The surface this binder covers is built mostly from helices, with a few loop residues alongside, and it mixes nonpolar side chains with acidic and small polar ones. It belongs to a barstar (barnase inhibitor) domain-containing protein from Corynebacterium durum. The binder is a 73-residue minibinder.

Target sequence: MVAGRRYARGVKRTYMVDGIIMTEYTINLSAVRTAPGFLQLMSKELSFPGYFGGTFDAFEECFRDLAWLSDEHIVIHIRGLDSVAARNPMLAASIKESILFCADYWRSTKQIERDVQIELATETQ

Starting binder sequence: GKPMTEEEKKELLEAYFERFKAEIRRMKAAGATEEELYRFAQSALLRVYYSYPDLTEDELNAVLLRLAEVIEQ

A model of the two together, with the target as the first chain:
């Protein structure tokens, strides 16, 4: 385990808005250099189950599930993709498409018990 | 990790081909253009390539050529 990576990783916050408890993850991709690096980072930040196979397919299945997270209202902010794109535009495009596919799934699904919002920052912010 | 055997690669790529073929047919039925179908196929295969380091560019290109036939039907 690389200890320095902890400071480049995401932050988990819990707060209340209008009487609703929100759980917020902020995940920073800026140090990602490879597809395995991206997949492992997402797996660790969102506590993917131990059977996670480390492929984009597996990621998309897990990212559309999240049942192991007990929170009812989840917001996931993903940033730093512009840094990935500057180094490897093809990798960044693959990551972007995978994240947006999952974001669209959550936006279009009606789950009474779960509200998951995925926000991807695609420009420097 | 242990490298995939040639048989494992063949099974994997055939499974992806069948899945992507089905998606292409669904996209065609929904009115997707040939350009959109090619973009889908290339993007989907690139993610497979990134997911499985043992696969070569030639192996992925062979699948793309098969998908191109589906797109152009």

All structures and binding changes here are computed for each variant, and none is measured. Each mutant is made from the best design so far, called the reference, and is compared with it. The first reference is the starting binder, which cannot be placed on the target with any confidence.

## Mutant 1: Y52F

The predicted affinity class for Y52F is compromised. Position 52 lies in a binder loop, and the replacement keeps the aromatic ring while removing its hydroxyl. Neither the reference nor the mutant has a reliable placement on the target, so contacts cannot explain the loss. Y52 stays.

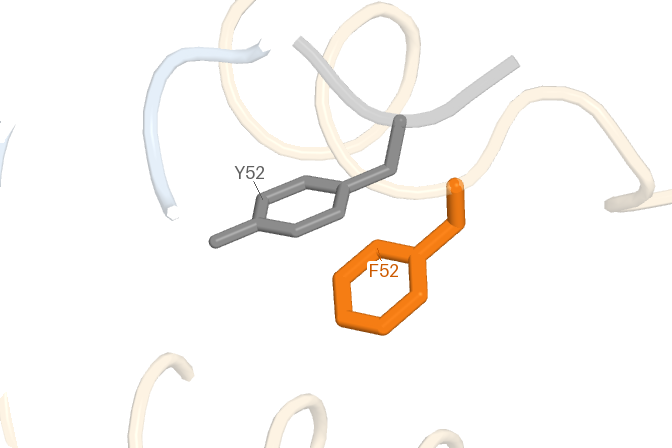
Y52F, with the old binder laid onto the new pose, shows the old side chain in gray and the new one in orange, while target residues, blue in close-ups, are too distant to be drawn. Dashes in these pictures mark polar contacts in a single prediction; the discussion ignores those that don't recur across predictions.

## Mutant 2: R19G and L46K

The binder bearing R19G and L46K is predicted to stick to the target less well than the reference. In binder helix 1, a long, positive arginine gives way to glycine, which tends to destabilize helices. In helix 2, a nonpolar leucine becomes a charged lysine. Either could be costly, but the binding geometry remains uncertain and their effects cannot be separated. Neither is kept.

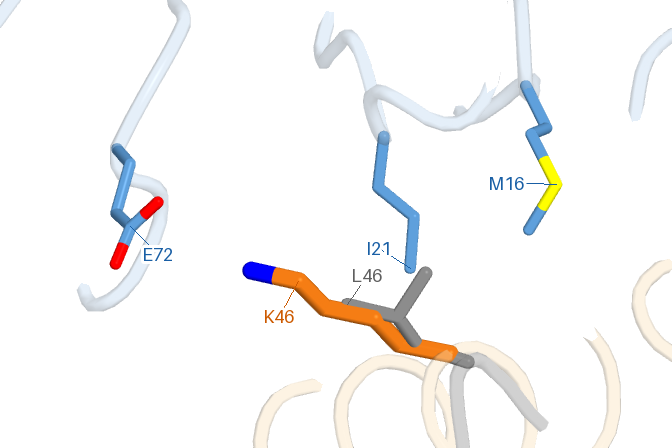
L46K is shown with target M16, I21 and E72, with the old binder laid onto the new pose.

## Mutant 3: S43I

Introducing S43I is expected to raise binding to the target. The binder now takes a well-defined position, with I43 in its helix 2 resting against target A93 and E97. Serine is small and polar, whereas isoleucine offers a branched hydrocarbon surface that can meet an alanine methyl and the carbon stem of a glutamate. That added packing plausibly helps the helix settle in one place. S43I is carried forward in the new reference.

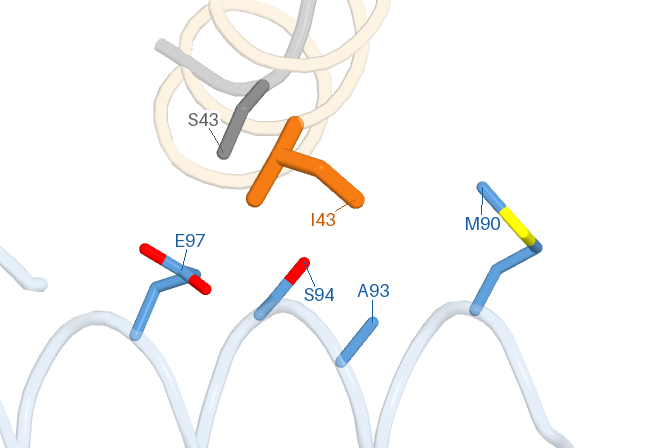
S43I is shown with target M90, A93, S94 and E97.

## Mutant 4: Y16H and Y50T

Predicted affinity for Y16H with Y50T is compromised. In the reference, Y16 of binder helix 1 lies against target D57 and hydrogen-bonds to it. Y50 of helix 2 nestles among target A35, F56, L91 and S94, with a hydrogen bond to the L91 backbone. Tyrosine suits such a site because it combines a broad ring with a polar tip.

The mutant loses its defined placement. Threonine is probably too small to fill the space, and histidine may not reach target D57 as tyrosine does, though the pair leaves each one's share unknown. Both tyrosines stay.

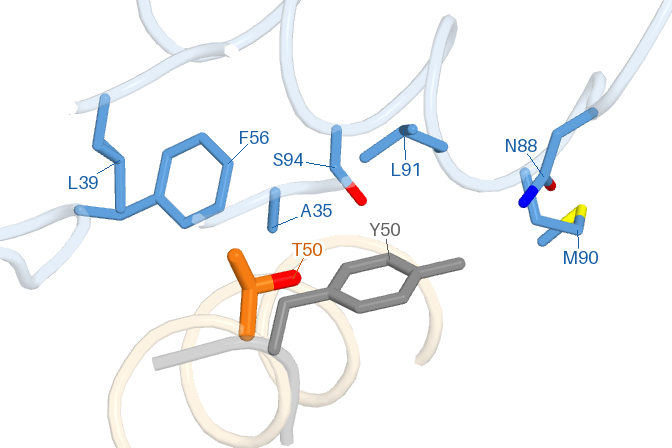
Y50T, with the mutant laid onto the reference pose, is shown among target A35, L39, F56, N88, M90, L91 and S94.

## Mutant 5: R19F and R47A

The binder bearing R19F and R47A is modelled as sticking far worse than the reference. Before the change, binder R19 forms a salt bridge with target D57. Binder R47, in helix 2, runs along target F56 and S94, pairs with E60 and hydrogen-bonds to S98. Phenylalanine and alanine supply neither charge nor side-chain hydrogen bonds, and the mutant can no longer be placed reliably. Leaving the target's acids without partners is a likely cause, although neither replacement is tested alone. Both are discarded.

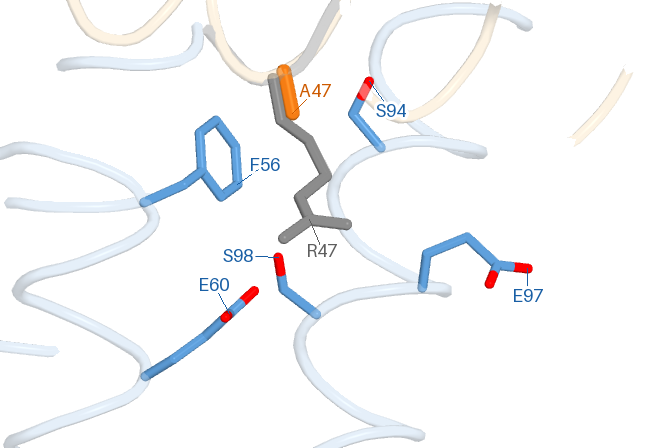
R47A, with the mutant laid onto the reference pose, is shown with target F56, E60, S94, E97 and S98.

## Mutant 6: R39Q

Introducing R39Q is predicted to leave binding essentially intact. R39, in binder helix 2, only grazes target A93, and the neutral glutamine makes no lasting contact. Unlike the arginines at binder positions 19 and 47, this one has no salt bridge with the target to lose, which suggests that the value of a positive charge depends on where it sits. The reference keeps R39.

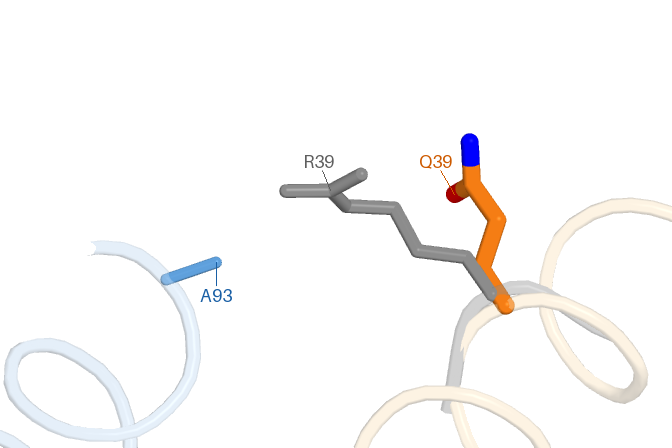
R39Q is shown beside target A93.

## Mutant 7: L46N and S51N

Computed affinity for L46N with S51N is severely compromised. Both positions are in binder helix 2. In the reference, L46 leans on target M90, while S51 sits against target T55 and hydrogen-bonds to the backbone of F56. The mutant has no trustworthy placement. A polar amide is probably a poor partner for methionine, and asparagine may be too bulky to reproduce serine's close approach to the backbone. Either or both could explain the drop, and neither replacement is kept.

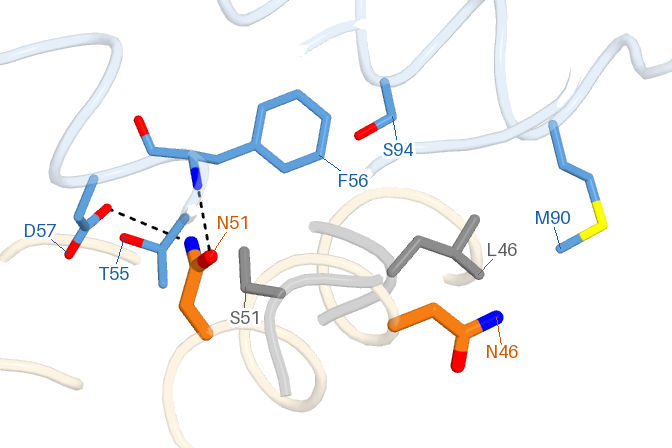
S51N and L46N are shown with target T55, F56, D57, M90 and S94.

## Mutant 8: R47K

The binder bearing R47K is predicted to stick to the target far better than the reference. Lysine preserves what arginine does here: packing against target F56 and S94, a salt bridge with E60 and a hydrogen bond to S98. It also forms a salt bridge with target E97. Arginine ends in a broad, flat group, whereas lysine carries a compact charge on a flexible chain, which may fit better between these glutamates. A seemingly conservative replacement can thus matter a great deal. R47K joins S43I in the reference.

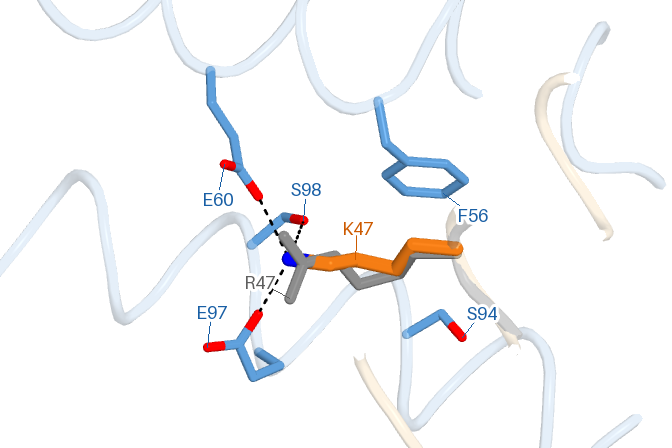
R47K is shown with target F56, E60, S94, E97 and S98.

## Mutant 9: L45M and K47R

Introducing L45M and K47R is expected to lower binding sharply. Position 45 in binder helix 2 makes no persistent target contact as either leucine or methionine. The restored R47 still meets target F56, S94 and E60, but lacks the salt bridge to E97 and the hydrogen bond to S98. The contacts point toward position 47, though this pair cannot exclude an indirect effect of M45. The reference retains L45 and K47.

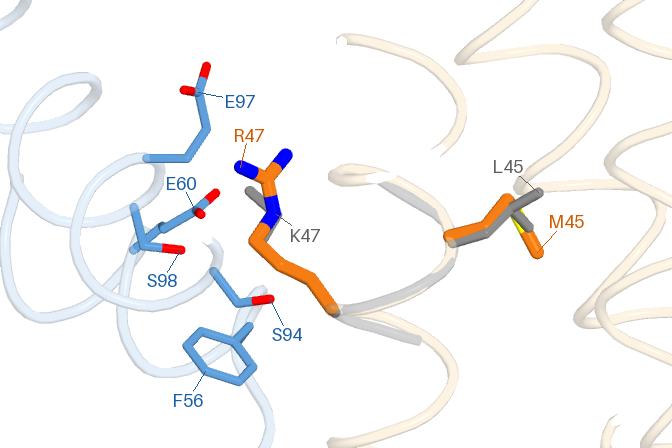
K47R and L45M are shown with target F56, E60, S94, E97 and S98.

## Mutant 10: Y52S

Predicted affinity for Y52S is severely compromised. In the current reference, the binder's loop residue Y52 rests against target T55. Serine keeps a hydroxyl but gives up the ring and its reach, and the position of the whole binder becomes uncertain. The contact looks modest for so large an effect, so the tyrosine may also help shape the loop. Y52 stays.

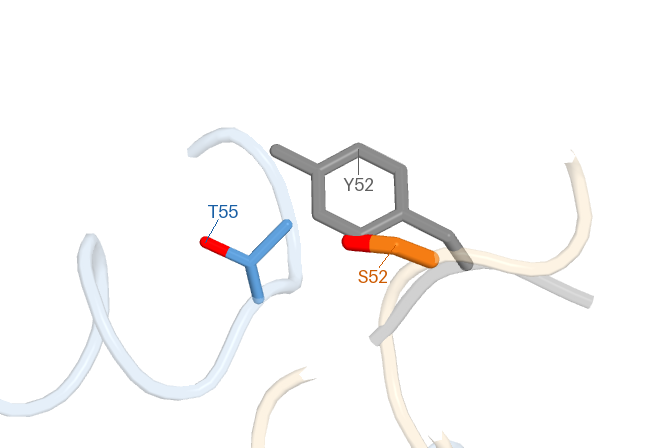
Y52S is shown beside target T55.

## Mutant 11: Y52R

The binder bearing Y52R is computed to stick far worse than the reference. The ring that meets target T55 is again removed, this time for a long, flexible, charged side chain, and again no dependable placement emerges. Size alone evidently does not substitute. Since phenylalanine also falls short in the starting binder, a reasonable inference is that this position favors the ring and hydroxyl together. The reference is unchanged.

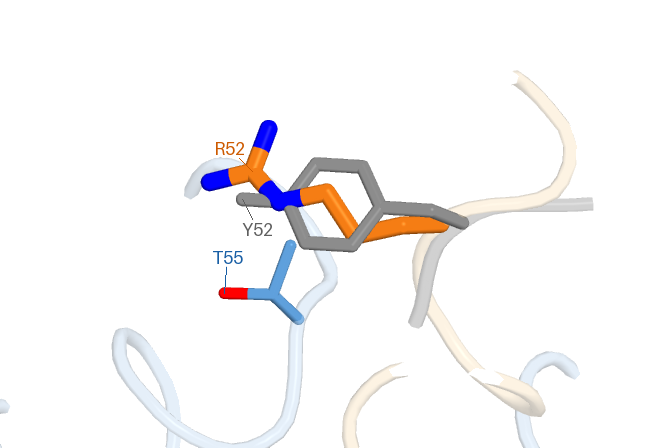
Y52R is shown beside target T55.

## Mutant 12: L46Y

Introducing L46Y is predicted to raise binding. Tyrosine maintains leucine's contact with target M90, and binder Q42, a helical turn away, now settles against that methionine too. Aromatic rings pair well with methionine's polarizable sulfur, and the broader side chain may cover it more fully. This reading is compatible with the losses for lysine and asparagine at binder position 46, although each comes with another replacement. L46Y enters the reference.

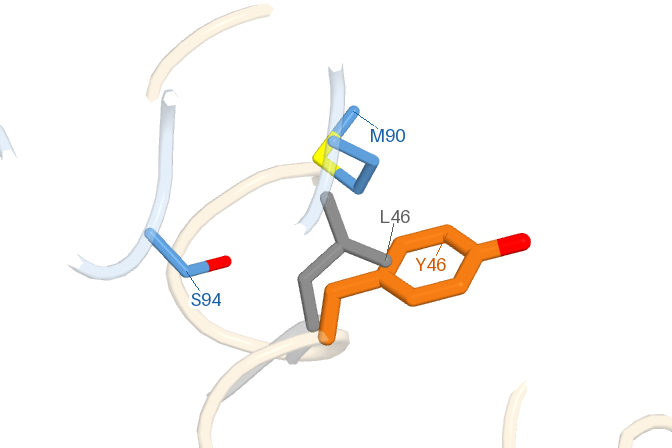
L46Y is shown with target M90 and S94.

## Mutant 13: K2R

The predicted affinity class for K2R is essentially unaltered. Position 2 is in a loop at the binder's N-terminus, where neither side chain engages the target consistently. Exchanging lysine and arginine presumably matters little when there is no partner to fit. K2 stays.

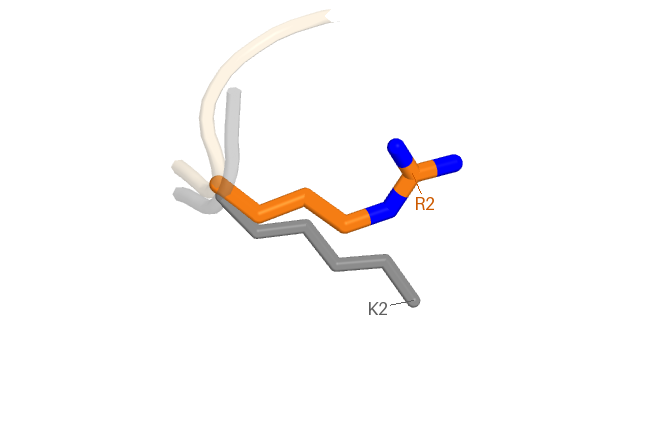
K2R is shown with no target residue near enough to be drawn.

## Mutant 14: A44L and L60V

The binder bearing A44L and L60V is expected to stick to the target better than the reference. In binder helix 2, A44 has no regular target contact, while the longer L44 just brushes target E97. Binder F40 also comes to lie against E97. Binder position 60, in helix 3, stays out of the interface as either leucine or valine. Closer packing around the glutamate may explain the gain, but so might an adjustment within the binder, and neither replacement can take the credit alone. Both are carried forward.

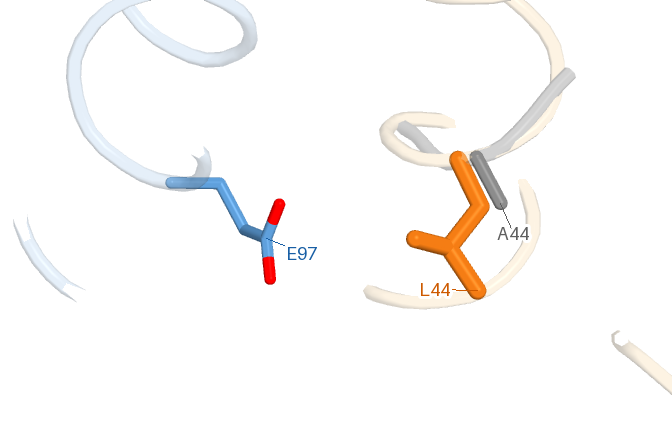
A44L is shown beside target E97.

## Mutant 15: K47Q

Introducing K47Q is predicted to lower binding steeply. Glutamine still lies along target F56 and S94, and it makes a hydrogen bond to the S94 backbone. However, the salt bridges to target E60 and E97 disappear, along with the hydrogen bond to S98. Because the packing partners remain, the loss suggests that lysine's charged tip supplies much of its value. K47 stays.

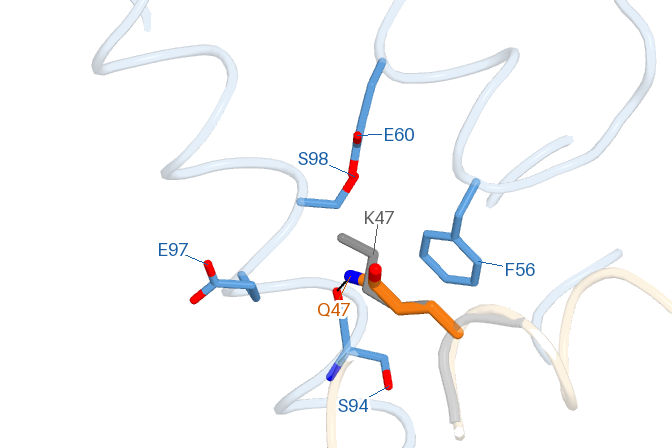
K47Q is shown with target F56, E60, S94, E97 and S98.

## Mutant 16: K47R

Modelled affinity for K47R alone is severely compromised. Arginine keeps the positive charge, the packing against target F56 and S94, the salt bridge to E60 and the hydrogen bond to S98. Of lysine's contacts, only the salt bridge to target E97 is missing. Read alongside the glutamine mutant, this suggests that the site needs a charge shaped to reach E60 and E97 together. The reference keeps K47.

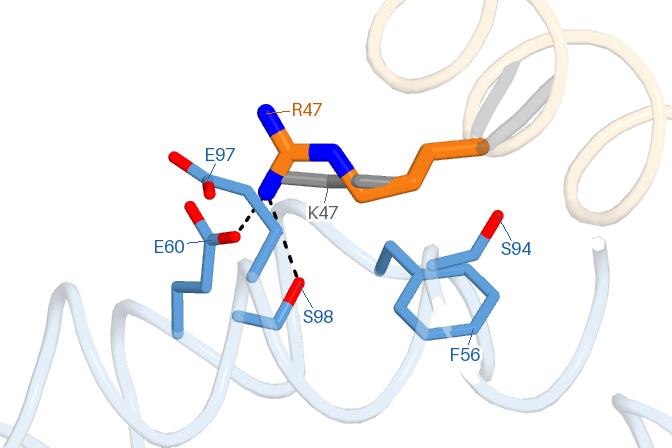
K47R is shown with target F56, E60, S94, E97 and S98.

## What the predictions favor

The best design overall carries S43I, A44L, L46Y, R47K and L60V. It is predicted to bind far better than the starting binder, and its interface is modelled with confidence.

Final binder sequence: GKPMTEEEKKELLEAYFERFKAEIRRMKAAGATEEELYRFAQILLYKVYYSYPDLTEDEVNAVLLRLAEVIEQ

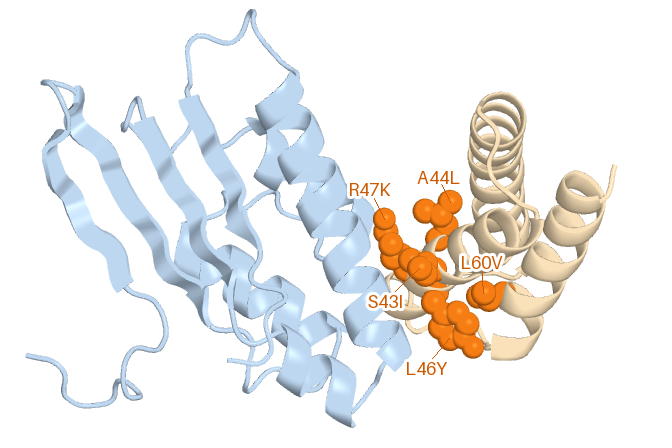
The whole final complex is shown with the target in pale blue, the binder in pale orange and the side chains that differ from the start as orange spheres.

The predictions favor an interface carried mainly by binder helix 2. The clearest preference is for lysine at position 47, bridging target E60 and E97. Around it, they favor a nonpolar isoleucine at 43 against target A93 and E97, and an aromatic tyrosine at 46 against target M90, with binder F40 and Q42 adding neighboring contacts. In the adjoining loop, tyrosine at 52, against target T55, is preferred to every alternative tried.

Other positions are changed only in pairs, so their support is less direct. The models favor keeping binder Y50 in the largely nonpolar site around target F56 and L91, a small hydrogen-bonding S51 by the target backbone, and Y16 and R19 from helix 1 as partners for target D57. Binder L44 and V60 are favored as a combination.

The predictions argue against arginine or a neutral side chain at binder position 47, against replacing Y52, and, more tentatively, against shrinking Y50, enlarging S51, removing the charge at 19 or putting a strongly polar side chain at 46. The replacements tried at positions 2 and 39, which have little or no target contact, make no appreciable difference to predicted binding.